Mutations in a minibinder against a Scytonema HEAT repeat protein

The target, a HEAT repeat domain-containing protein from Scytonema sp. UIC 10036 (possibly one domain of it): MRAEVVQELARSFKDDPDTLTILKANTNADDWKVRVVALRELARGFKDDPDTFTILKDYAKCNDSNIQKVALRELARGFKNDPDILNILKACASSDDSKVQKAALRELARGFKIDIQKDKELLKEIRQL

The starting binder, 88 residues long: DDESEEEDAEVMLKLIKLLIEDLGEEDEEEIEEAIEELEELIEELMEEFEDDPEAAKILKKFLKALKEAAKKKKIKKKKKKKKKKKSQ

The site was a largely helical surface of the target, rich in basic residues such as R40, R73, R77, R106, R110 and K113, with a nonpolar stretch at L105, A109, L123 and I126. The binder's first two helices lay against it. All structures and changes in binding described here were computed, and none was measured. Each design was made from, and compared with, the best one so far, called the parent sequence.

The first mutation was M12->G, in helix 1, where the methionine rested against target K113 and Q117. The design ranked far lower and could not be placed reliably on the target. Glycine has no side chain to pack and favors helices poorly, and either may have mattered.

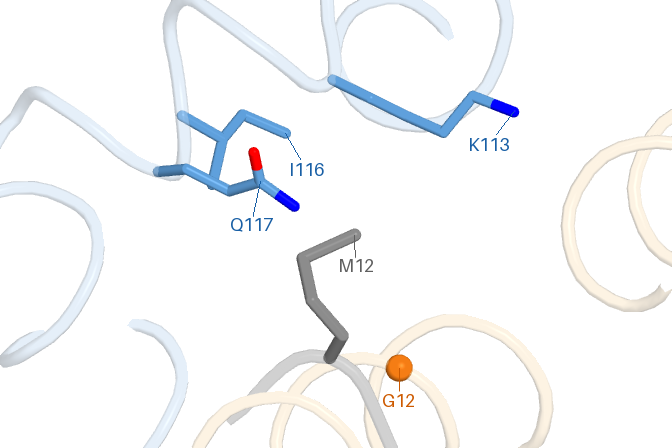
M12->G beside target K113, I116 and Q117, with the old side chain in gray, the new in orange and target residues in blue. Only one of the repeated predictions is pictured each time, with dashes for its possible hydrogen bonds; a bond that most other predictions lack is treated as absent in the text.

In helix 2, E30->R replaced a glutamate that formed salt bridges with target R44, R73 and R77. It was predicted to impair binding severely, and the binding mode became uncertain. A positive charge among these arginines probably turned attraction into repulsion.

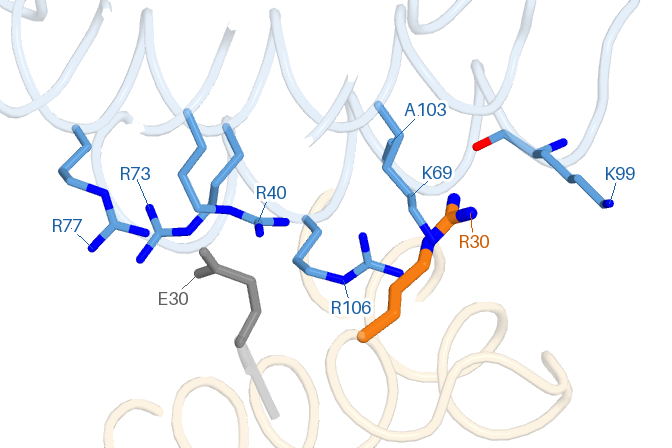
E30->R, overlaid on the parent's pose, near target R40, R73 and R77.

One turn along, A34->D changed an alanine that only grazed target R110. This design was superior by the score and became the parent sequence. D34 formed salt bridges with target R73, R77 and R106, which apparently outweighed the loss of binder E37's bridge to R110.

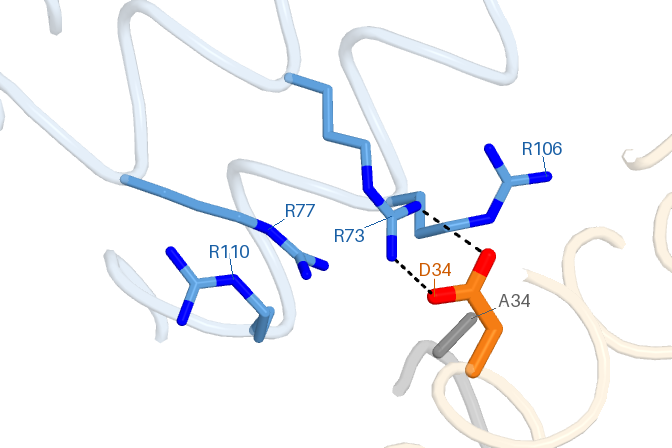
A34->D with target R73, R77, R106 and R110.

E25->W came at the end of helix 1, where the glutamate brushed target K69 and K99. The design was far inferior by the score. The tryptophan found no lasting partner, and binder E26 lost its salt bridge to target R106. A bulky, uncharged ring may have disturbed the adjoining acidic loop.

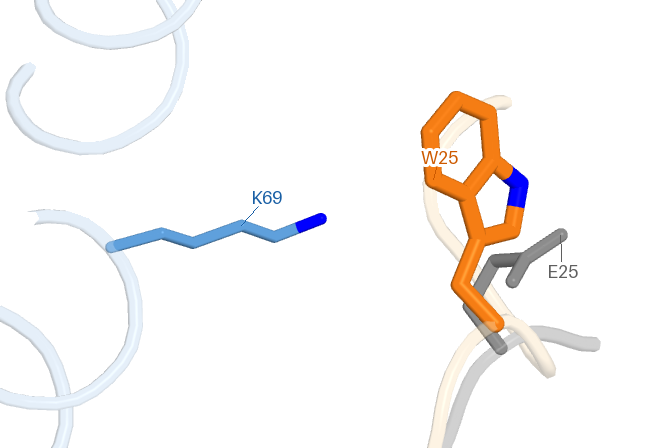
E25->W near target K69, with the old binder overlaid on the new pose.

E3->F and K14->R were made together. E3, in the N-terminal loop, had no persistent target contact, while K14 in helix 1 lay against target R127 and L129 and hydrogen-bonded to the R127 backbone. The pair was predicted to improve binding, and both were carried forward. F3 settled against target L123, K124 and R127, and R14 kept the R127 contacts but no longer packed against L129. Binder M12 also gained packing with target Q117, and L19 a backbone hydrogen bond with R106. The ring's new nonpolar contact was a plausible cause, but neither mutation was tested alone.

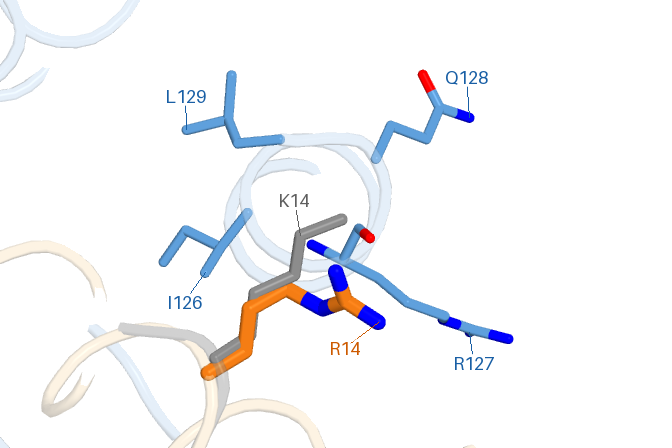
K14->R with target I126, R127, Q128 and L129.

The next design combined L41->Q and F49->H in helix 2. L41 had packed against target A109 and K113, and F49 had skimmed Q117. It ranked much lower. Q41 retained only A109, H49 held no regular contact, and binder M12, E44 and E48 lost contacts at target K113 or Q117. Making both side chains more polar may have loosened this patch.

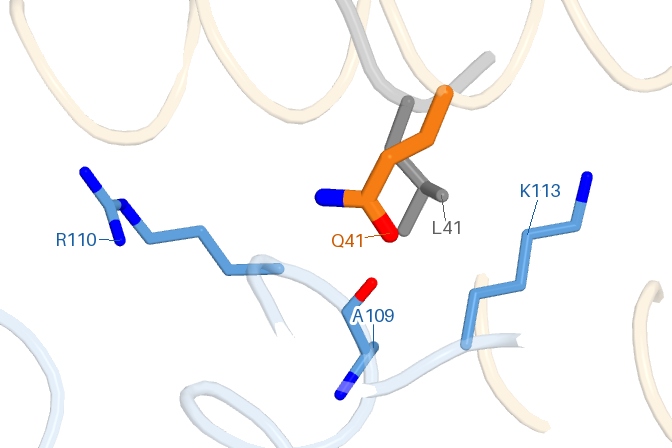
L41->Q with target A109, R110 and K113.

L19->Y was paired with D34->Q. L19 in helix 1 lay against target R106 and shared a backbone hydrogen bond with it, while D34 bridged to R73, R77 and R106. The design was predicted to bind far more weakly, with no dependable docked structure. Crowding by the tyrosine, loss of the negative charge, or both could have been responsible.

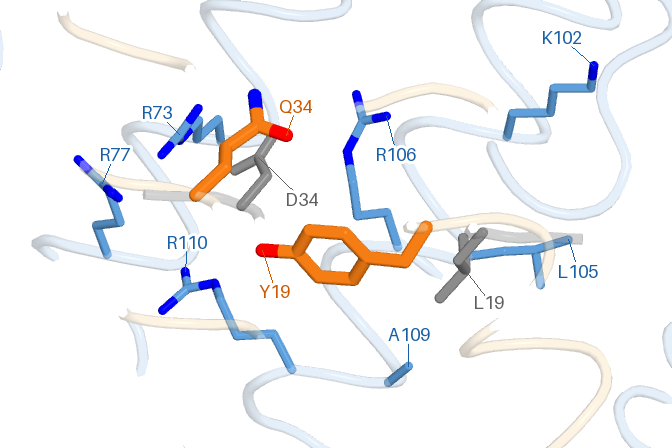
L19->Y and D34->Q among target R73, R77, L105, R106 and R110.

L45->N altered a helix 2 leucine in only light contact with target K113. The result was greatly inferior by the score. N45 hydrogen-bonded to K113 and binder R14 regained target L129, but F3, M12 and L15 lost their packing against target K124, Q117 and I126, respectively. These distant losses suggested that the leucine helped hold the binder's helices in position.

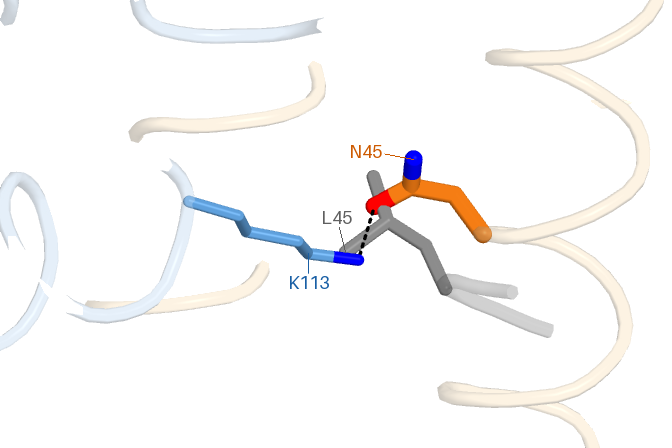
L45->N beside target K113.

L41->F put an aromatic ring in place of the leucine lying against target A109 and K113. This design ranked lower. F41 kept both partners and binder L45 gained packing with K113, but L15 lost target I126 and E44 lost its salt bridge to K113. The larger side chain probably shifted the surrounding fit.

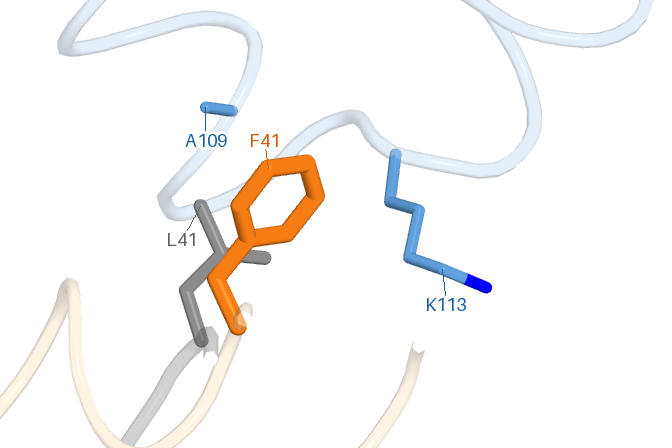
L41->F with target A109 and K113.

E30->S and E48->K were introduced together in helix 2. In this parent, E30 bridged to target R40 and R73 while sitting near the like-charged E74, and E48 bridged to K113 and hydrogen-bonded to Q117. The pair was predicted to impair binding greatly. S30 and K48 made only glancing contacts, and although binder D22 gained a bridge to target K102, F3, M12 and L19 each lost an interaction. Removing acids from a basic surface was the likely cause, with the share of each unknown.

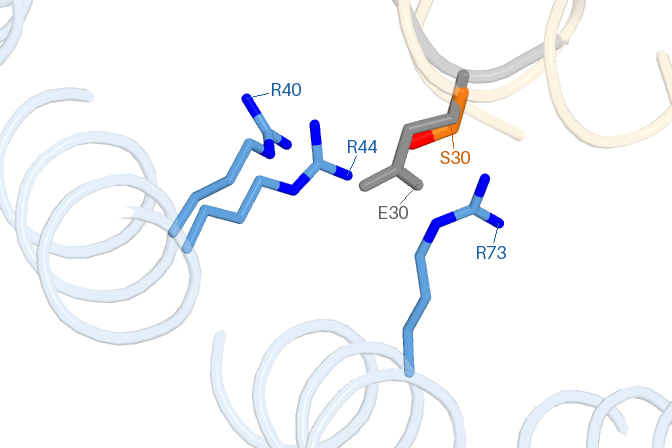
E30->S with target R40, R44 and R73.

E29->D shortened a helix 2 acid that formed a salt bridge with target R40. The design ranked about level with the parent sequence, which was retained. D29 had no stable target contact, so that bridge seemed to contribute little.

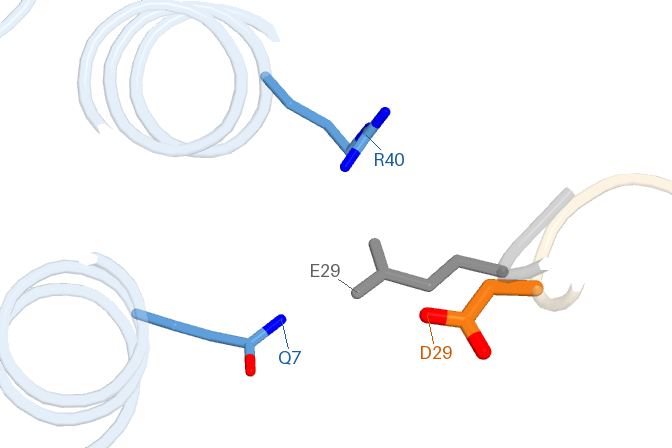
E29->D near target Q7 and R40.

D22->V and E44->K changed an acid in each contacting helix. D22 lay against target K102 and bridged to R106, and E44 both packed against and bridged to K113. This design ranked far lower, and its position on the target was unresolved. The lost charge pairing, along with a lysine now facing a lysine, offered a likely explanation, though the two effects could not be separated.

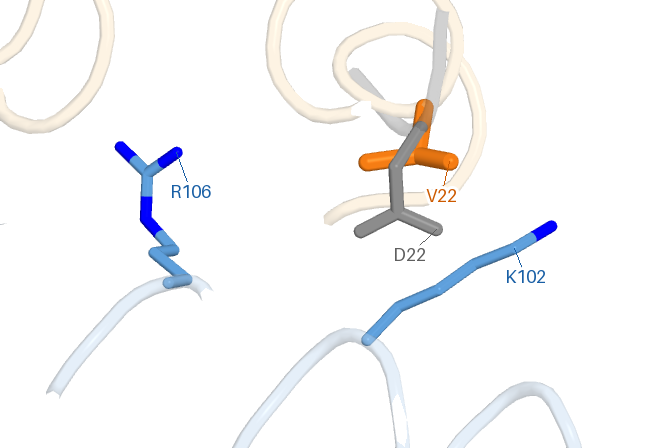
D22->V with target K102 and R106.

E30->M substituted an uncharged chain of similar length for the glutamate bridging to target R40 and R73. It was predicted to bind much more weakly. M30 made no sustained contact, binder E26 and E33 lost their bridges to target R106 and R77, and L19 lost its hydrogen bond. Taken with the arginine and serine designs, this pointed to a need for negative charge at position 30.

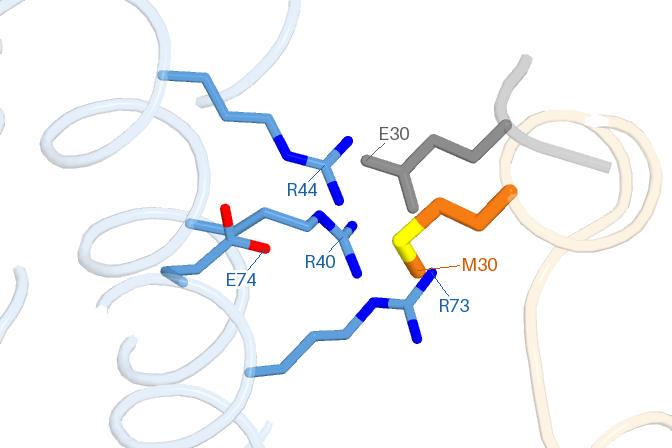
E30->M near target R40, R44, R73 and E74, with the old binder overlaid on the new pose.

E37->D shortened a helix 2 glutamate that bridged to target R77 and leaned on R110. The design was predicted to bind more tightly and became the parent sequence. D37 kept those contacts and added a bridge to R110. Binder D34 gained packing with target R106 and E30 was no longer close to target E74, although D27 lost its bridge to R40. The shorter chain probably placed its charge better between the arginines.

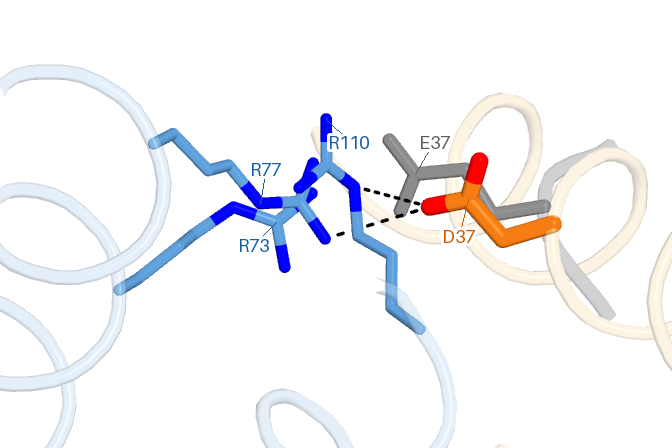
E37->D with target R73, R77 and R110.

E44->S removed the glutamate that lay against target K113 and paired with its charge. Predicted binding was essentially unchanged, and the mutation was not kept. S44 hydrogen-bonded to K113, which may have been an adequate substitute.

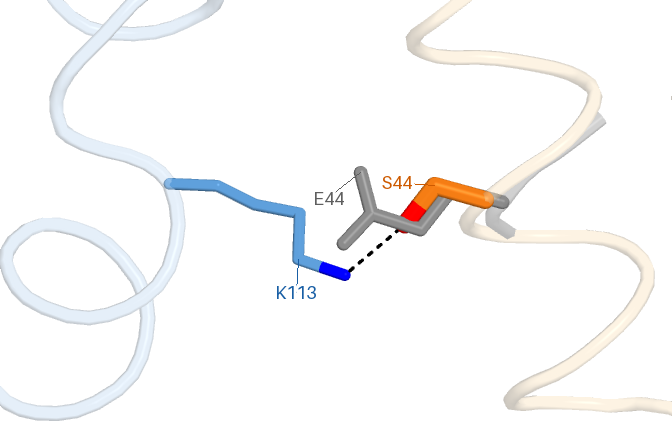
E44->S beside target K113.

L45->N was combined with L66->A. L45 now packed against target K113, whereas L66 in helix 3 had no persistent target contact. The design was far inferior by the score. N45 scarcely reached K113, and A66 stayed off the target. Binder M12 traded target Q117 for K113, L19 and E26 lost contacts with R106, and E30 again approached target E74. L45->N alone had ranked far lower in an earlier parent, so it may have been sufficient here.

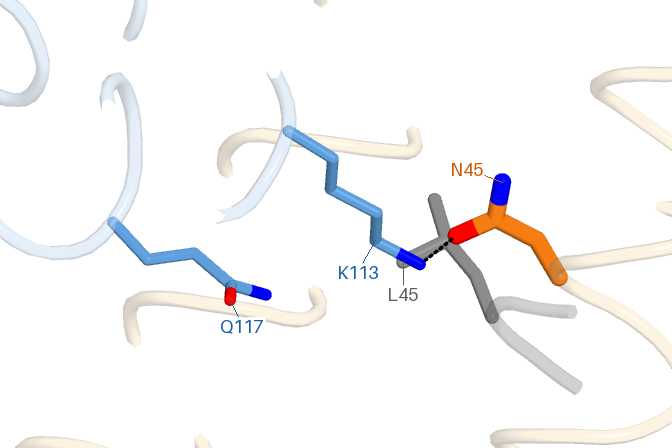
L45->N with target K113 and Q117.

The best design overall carried E3->F, K14->R, A34->D and E37->D. It ranked far higher than the starting binder, and its interface was predicted with confidence.

Its sequence: DDFSEEEDAEVMLRLIKLLIEDLGEEDEEEIEEDIEDLEELIEELMEEFEDDPEAAKILKKFLKALKEAAKKKKIKKKKKKKKKKKSQ

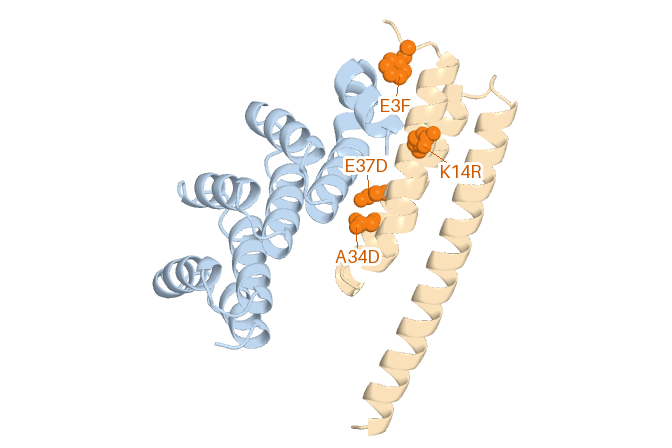
The final complex, with the target in pale blue, the binder in pale orange and side chains that differ from the start as orange spheres.

The predictions favored a binder with acids facing the target's arginines: glutamate at 30 and aspartates at 34 and 37, reaching target R40, R73, R77, R106 and R110. Binder D22, E26, E33 and E48 added salt bridges but were not tested singly. Beside this charged region, the predictions favored methionine at 12 and leucines at 41 and 45, near target A109, K113 and Q117. Binder F3, V11, L15, L18 and L19 supplied further nonpolar packing, toward target L105, L123, I126 and L129, and R14 hydrogen-bonded to the target's C-terminal backbone, though their individual contributions were unknown. Aspartate at 29 and serine at 44 were tolerated. The predictions argued against a neutral or basic residue at 30, glycine at 12, asparagine at 45, and bulky rings at 25 or 41.